The target was the cupin type-1 domain of putative germin-like protein 12-4 from Oryza sativa subsp. japonica.

Target sequence: ANLDKPMDTTKSKAGSNVTLINVMKLAGLNTLSISMARIDYAPKGQNPPHTHPRATEILTVLEGSLYVGFVTSNQANRENKLFTKTLNKGDVFVFPQGLIHFQFNPSYDKPAVAIAALSSQNPGAITIANAVFGSHPPISDDVLAKAFQVDKKAMD

Starting minibinder sequence: SSEEAALLLMILIEALETLNLSSGRLKLIRAMIDMVERKMKRNGASEYAKIYLEIAYERIEEAERRQ

Predicted starting complex, target first:
Amino acid sequence: ANLDKPMDTTKSKAGSNVTLINVMKLAGLNTLSISMARIDYAPKGQNPPHTHPRATEILTVLEGSLYVGFVTSNQANRENKLFTKTLNKGDVFVFPQGLIHFQFNPSYDKPAVAIAALSSQNPGAITIANAVFGSHPPISDDVLAKAFQVDKKAMD
Amino acid sequence: SSEEAALLLMILIEALETLNLSSGRLKLIRAMIDMVERKMKRNGASEYAKIYLEIAYERIEEAERRQ
């Protein structure tokens, strides 16, 4: 059996594994639903840039340290701000609903562990790499090169 | 700047590790990594950006070998 299933779990070969932690629902009170996850990060592993369209996330570090952050929506003049922090054991960070966010374990040899709670049983997820580089049908390379300001000559 | 470079590299690393990428897409991604490296040489880079750059080059080389 494949223990690393699925749609609510992001898995990266470079090293994070998200394990959904069951959260008790009260019968008949679905609007009080929350979800939780344990995230294990290998050395140099990441939970890559992604969003949760329908939930805010709060995260605390249980072991190791994590570099984390989120990016604001477009501000005046179309600037976006990046807020980051290095979290140690017991530190807490909030990722506001809908915003692109990430976590990274900068250690070369030690794992990290976090627990996160989300304000929905159905937070949704958009992994930016998958959406941009992995859609079917694909976004054309011309569109992407222009969006990222890449000189097409450099591509051969 | 330096933190924005790290964010783009995180995205590219995930794509390289998890997606089945065409030869053309790999050329695009390599061009992006090279662009970030040039910016870092001009402007300096945080320790996190340096770590991500190292990882990104490892992953693109692995992906290119699978071609």

All structures and effects reported here were predicted by computation rather than measured.

## Variant 1: positions 14, 19 and 25

In silico, p.Glu14Ile + p.Leu19Met + p.Arg25Gln greatly lowered predicted affinity, and the starting design remained the incumbent. In binder helix 1, Ile14 exchanged the glutamate's hydrogen bond to target Ser12 for contact with Ala14 and Gln46. In the following loop, Met19 shifted from target Gly134 toward Ala129. In helix 2, Gln25 kept a hydrogen bond to the backbone of target Phe133 but lost the arginine's bond to Ile139 and its salt bridge with Asp141. No single mutation could be blamed.

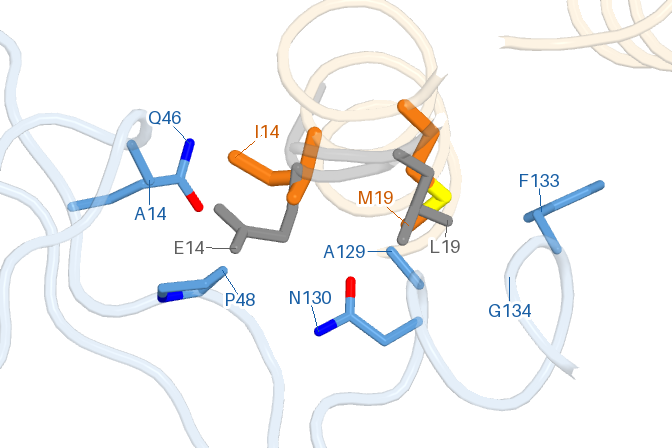
Mutations p.Glu14Ile + p.Leu19Met, with old side chains in gray, new ones in orange, and target residues including Pro48, Ala129 and Phe133 in blue. Only one of the repeated predictions is pictured each time, with dashes for its possible hydrogen bonds; the text counts only contacts that most of the models share.

## Variant 2: position 14

The verdict on p.Glu14Asp was improved predicted binding, and this variant became the incumbent. Aspartate still rested against target Pro48 and Ala129, although the hydrogen bond to Ser12 disappeared. Since the charge was conserved, a shorter acidic side chain may simply have fitted better between these target loops. No new contact accounted for the gain.

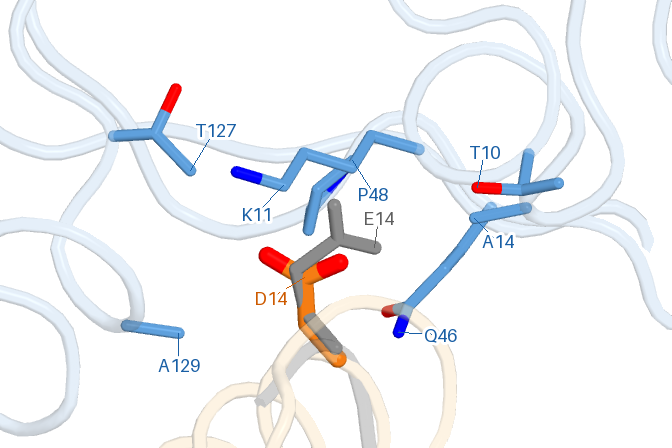
Mutation p.Glu14Asp among target residues including Gln46, Pro48 and Ala129.

## Variant 3: position 48

When placed in the incumbent, p.Tyr48Trp seemed inconsequential for predicted binding and was not retained. The tyrosine, in binder helix 3, lay against target Tyr67, Phe104 and Pro106 and hydrogen-bonded to Thr86. Tryptophan preserved the nonpolar contacts without that bond, suggesting that a larger ring had little more to gain from this patch.

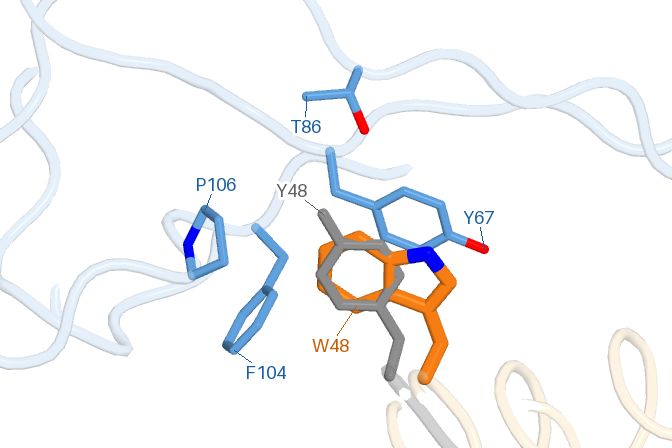
Mutation p.Tyr48Trp beside target Tyr67, Thr86, Phe104 and Pro106.

## Variant 4: position 48

In silico, p.Tyr48Val left predicted affinity essentially unaltered, and the incumbent stood. Of the tyrosine's partners, the small branched valine reached only target Tyr67. Elsewhere, binder Tyr52 gained a hydrogen bond to target Gln46, and binder Glu17 and Thr18 met target Ala14. Either these contacts compensated, or the ring at position 48 had contributed little.

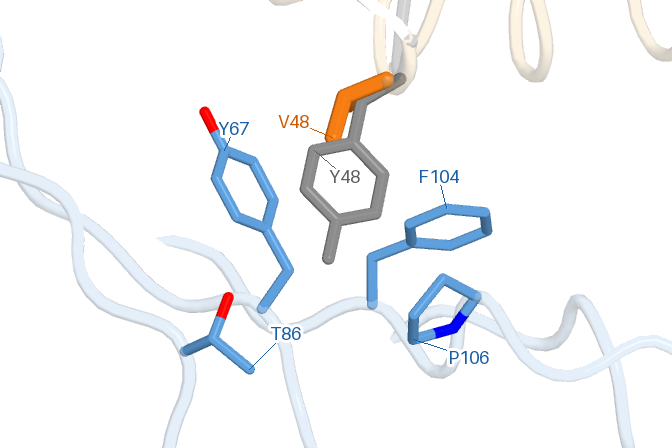
Mutation p.Tyr48Val with target Tyr67, Thr86, Phe104 and Pro106.

## Variant 5: position 25

The verdict on p.Arg25Met was unchanged predicted binding, so arginine stayed. Methionine maintained contact with target Phe133 and Leu144 but could form neither the backbone hydrogen bonds to Phe133 and Ile139 nor the salt bridge with Asp141. This tolerance suggested that the arginine's aliphatic stem supplied much of its value, perhaps because exposed polar interactions must compete with water.

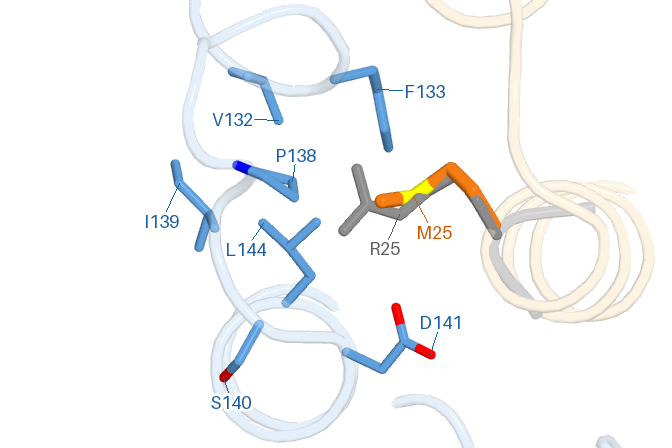
Mutation p.Arg25Met near target Phe133, Ile139, Asp141 and Leu144.

## Variant 6: position 35

Introducing p.Met35Phe appeared unfavorable to modelled binding, and it was discarded. The methionine, in binder helix 2, had only grazed target Phe148, Gln149 and Val150, and phenylalanine made no persistent contact at all. A rigid ring may have suited this rim less well than a flexible chain, although such marginal contacts explained the decline poorly.

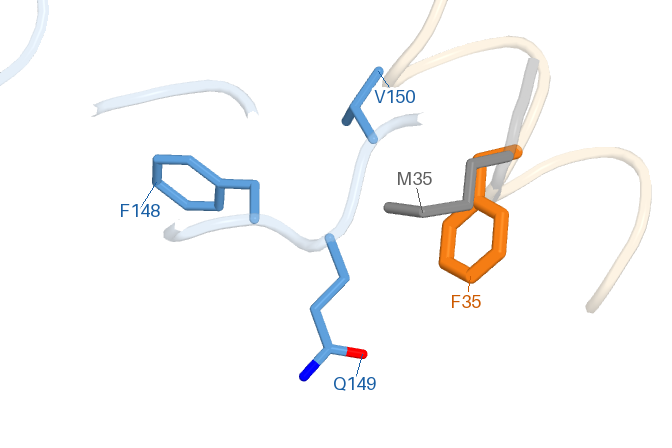
Mutation p.Met35Phe with target Phe148, Gln149 and Val150.

## Variant 7: position 21

In silico, p.Leu21Trp lowered expected affinity and was not kept. Leucine in the binder loop had brushed target Phe133, whereas tryptophan found no stable partner. Binder Ile11 and Arg25 also ceased to pack against Phe133, and binder Leu28 lost target Val150. The bulky indole may therefore have disturbed how its neighbors sat on this hydrophobic surface.

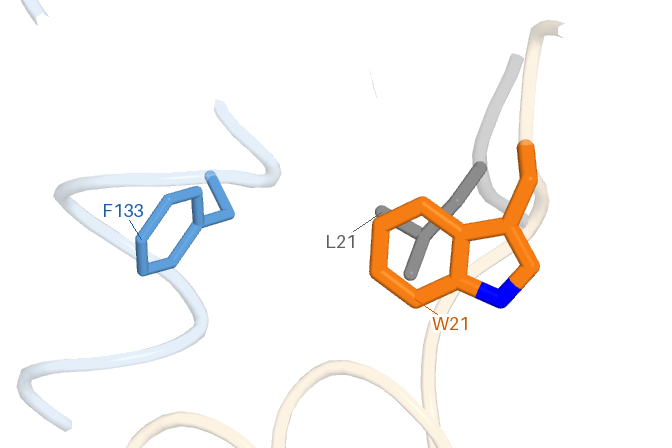
Mutation p.Leu21Trp and target Phe133.

## Variant 8: position 4

For p.Glu4Arg, the verdict was slightly improved predicted binding, and it joined Asp14 in the incumbent. Near the start of binder helix 1, glutamate had made glancing contact with target Asn80 and Leu82, while arginine only skimmed Asn80. Farther away, binder Met32 gained target Val150. The charge reversal might have acted through electrostatics or a small shift in docking, but local contacts offered no clear explanation.

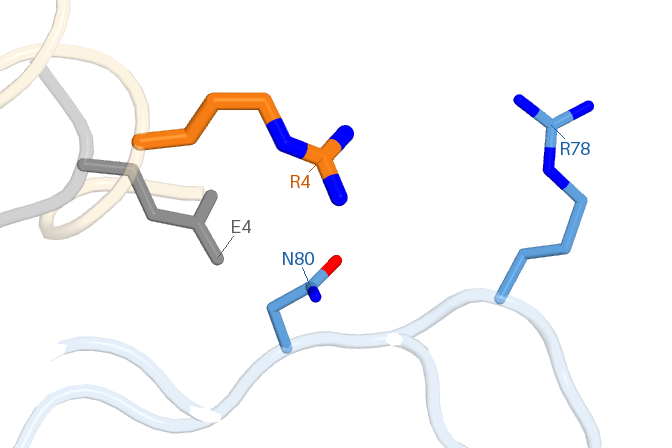
Mutation p.Glu4Arg near target Arg78 and Asn80.

## Variant 9: position 32

In the new incumbent, p.Met32Ile seemed to make no difference to computed binding and was set aside. From binder helix 2, isoleucine still engaged target Phe133 and Phe148 but no longer reached Val150, while binder Leu7 gained target Val71. The aromatic pair apparently accepted a shorter, branched hydrophobic partner.

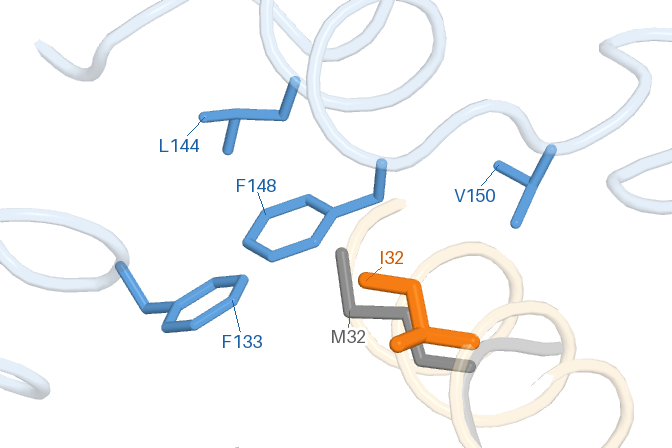
Mutation p.Met32Ile among target Phe133, Leu144, Phe148 and Val150.

## Variant 10: positions 35, 51 and 55

In silico, p.Met35Tyr + p.Ile51Tyr + p.Ile55Leu reduced predicted affinity, leaving the incumbent in place. Binder Tyr35 retained contact with target Val150. In helix 3, Tyr51 added target Lys44 to the existing contact with Phe104, but Leu55 lost the isoleucine's hold on both. The backbone hydrogen bond between binder Met10 and target Gln46 also disappeared. The larger rings may have displaced the binder, although the individual effects were not separable.

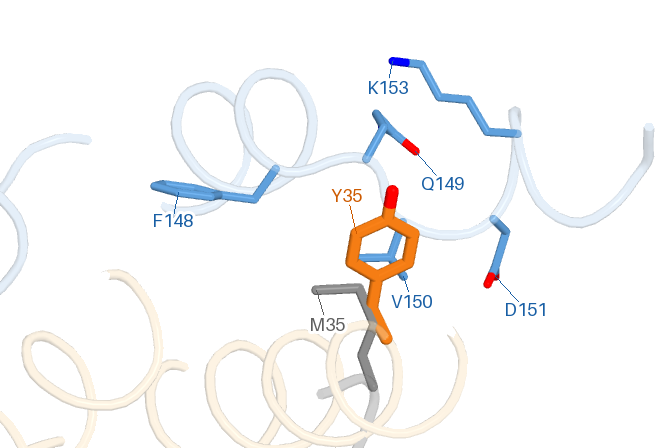
Mutation p.Met35Tyr near target Phe148, Gln149 and Val150.

## Variant 11: positions 4, 32 and 34

The verdict on p.Arg4Glu + p.Met32Ile + p.Asp34Asn was reduced predicted binding, and none was carried forward. The restored Glu4 lacked arginine's light contact with target Asn80, Ile32 kept target Phe133, Phe148 and Val150, and binder position 34 had no lasting partner before or after. Because Ile32 alone had been neutral, undoing the gain at position 4 plausibly contributed, though an effect of Asn34 could not be excluded.

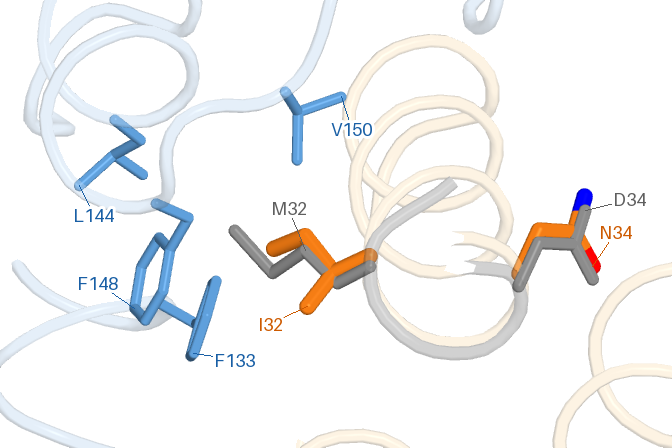
Mutations p.Met32Ile + p.Asp34Asn with target Phe133, Leu144, Phe148 and Val150.

## Variant 12: position 28

Placed in the incumbent, p.Leu28Phe was probably unfavorable to predicted binding and was not adopted. Leucine in binder helix 2 already nestled among target Asp141, Leu144, Ala145, Val150 and Met155. Phenylalanine kept these partners and reached Phe133, but binder Arg25 and Ile29 lost their packing against that ring. The added bulk seemed to compete with neighbors for a surface already covered.

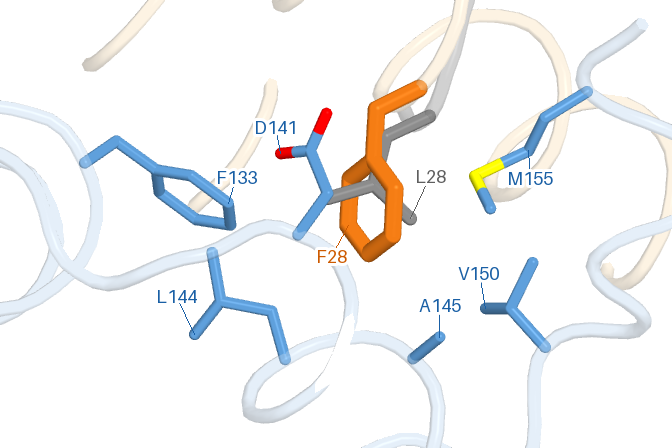
Mutation p.Leu28Phe among target Phe133, Leu144, Ala145, Val150 and Met155.

## Variant 13: position 21

In silico, p.Leu21Met did not appreciably alter expected affinity, and leucine was retained. Methionine, like leucine, made only faint contact with target Phe133. Set beside the tryptophan result, this suggested that the binder loop tolerated a slender, flexible side chain more readily than a broad ring.

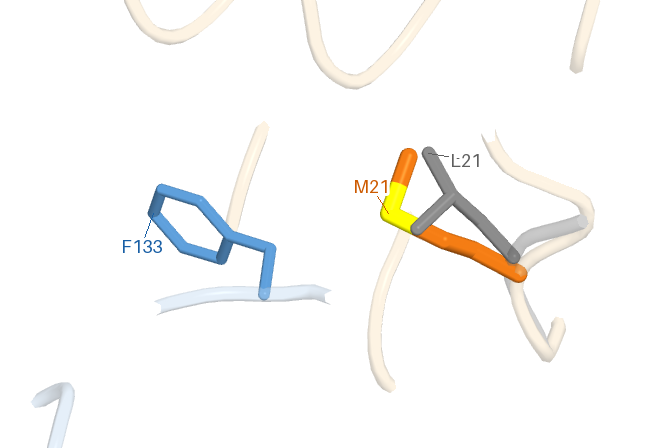
Mutation p.Leu21Met and target Phe133.

## Variant 14: positions 19, 51 and 55

For p.Leu19Gln + p.Ile51Trp + p.Ile55Gln, the verdict was weaker modelled binding, and the incumbent stood. Binder Gln19 hydrogen-bonded to target Asn130 but gave up the leucine's contact with Phe133. Binder Trp51 lay against target Lys44 and Phe104, from which Gln55 had withdrawn. Backbone hydrogen bonds linking binder Met10 to target Gln46 and binder Arg25 to target Phe133 were lost. The resemblance to variant 10 hinted at crowding by an aromatic residue at position 51, but lost hydrophobic contact was equally plausible.

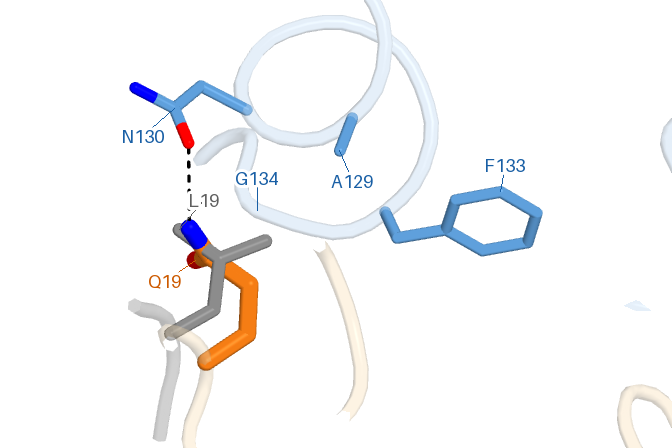
Mutation p.Leu19Gln beside target Ala129, Asn130, Phe133 and Gly134.

## Variant 15: position 48

On its own, p.Tyr48Met seemed inconsequential for predicted binding, and the incumbent was unchanged. Methionine stayed against target Tyr67 and Phe104 while relinquishing Pro106 and the hydrogen bond to Thr86. As with tryptophan and valine, the tyrosine hydroxyl appeared dispensable.

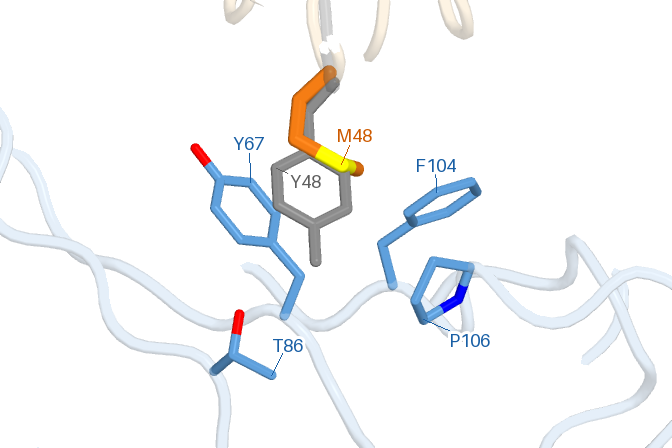
Mutation p.Tyr48Met with target Tyr67, Thr86, Phe104 and Pro106.

## Variant 16: positions 32, 48 and 52

In silico, p.Met32Leu + p.Tyr48Met + p.Tyr52Phe slightly raised predicted affinity, and all were adopted. Binder Leu32 preserved the contacts with target Phe133, Phe148 and Val150, while Met48 and Phe52 both met target Tyr67 and Phe104. Binder Leu7 and Met10 gained packing against target Val71 and Gln46, respectively. Leucine has less flexibility to lose than methionine, and phenylalanine has no hydroxyl to desolvate, so either might have helped. Met48 alone had been neutral, but the gain could be credited only to the combination.

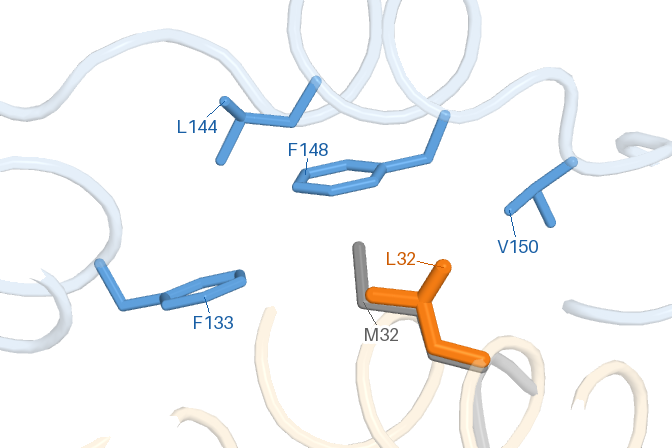
Mutation p.Met32Leu among target Phe133, Leu144, Phe148 and Val150.

## The resulting design

The best design carried p.Glu4Arg + p.Glu14Asp + p.Met32Leu + p.Tyr48Met + p.Tyr52Phe. Its predicted binding was far better than that of the starting design, and its interface was modelled with confidence.

Final sequence: SSERAALLLMILIDALETLNLSSGRLKLIRALIDMVERKMKRNGASEMAKIFLEIAYERIEEAERRQ

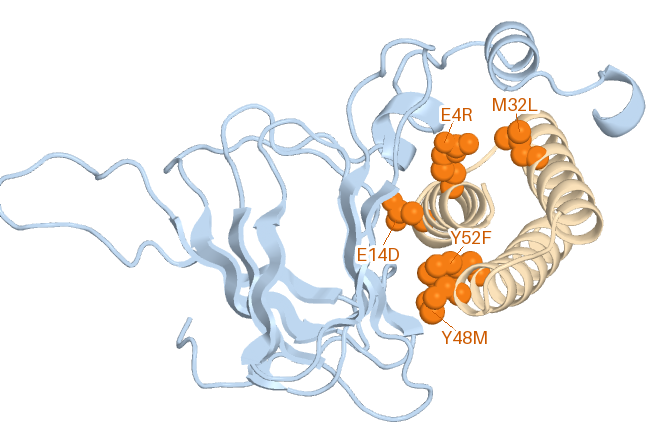
The final complex, with the target in pale blue, the binder in pale orange and the side chains that differ from the start as orange spheres.

The predictions favored a largely hydrophobic binder face with side chains of moderate size. Binder Ile11, Leu12, Ala15, Leu19, Ile29 and Leu32 surrounded target Phe133, while binder Leu28 fitted against target Leu144, Ala145, Val150 and Met155. Binder Leu7 and Met10 covered target Pro49 and Phe102, and binder Met48, Phe52 and Ile55 covered the patch around target Tyr67 and Phe104. Several of these positions were never mutated, so their importance was inferred from contacts alone.

The clearest preference was for aspartate over glutamate at binder position 14, with a smaller one for arginine at position 4, which in the final model hydrogen-bonded to the backbone of target Asn80. Position 25 accepted arginine or methionine, position 32 methionine, isoleucine or leucine, and position 48 hydrophobic residues of varied size. The predictions argued against large aromatic residues at positions 21 and 35, and probably at 28. They also disfavored combinations that placed a ring at position 51 while replacing Ile55, or that replaced Leu19, although those mutations were never examined singly.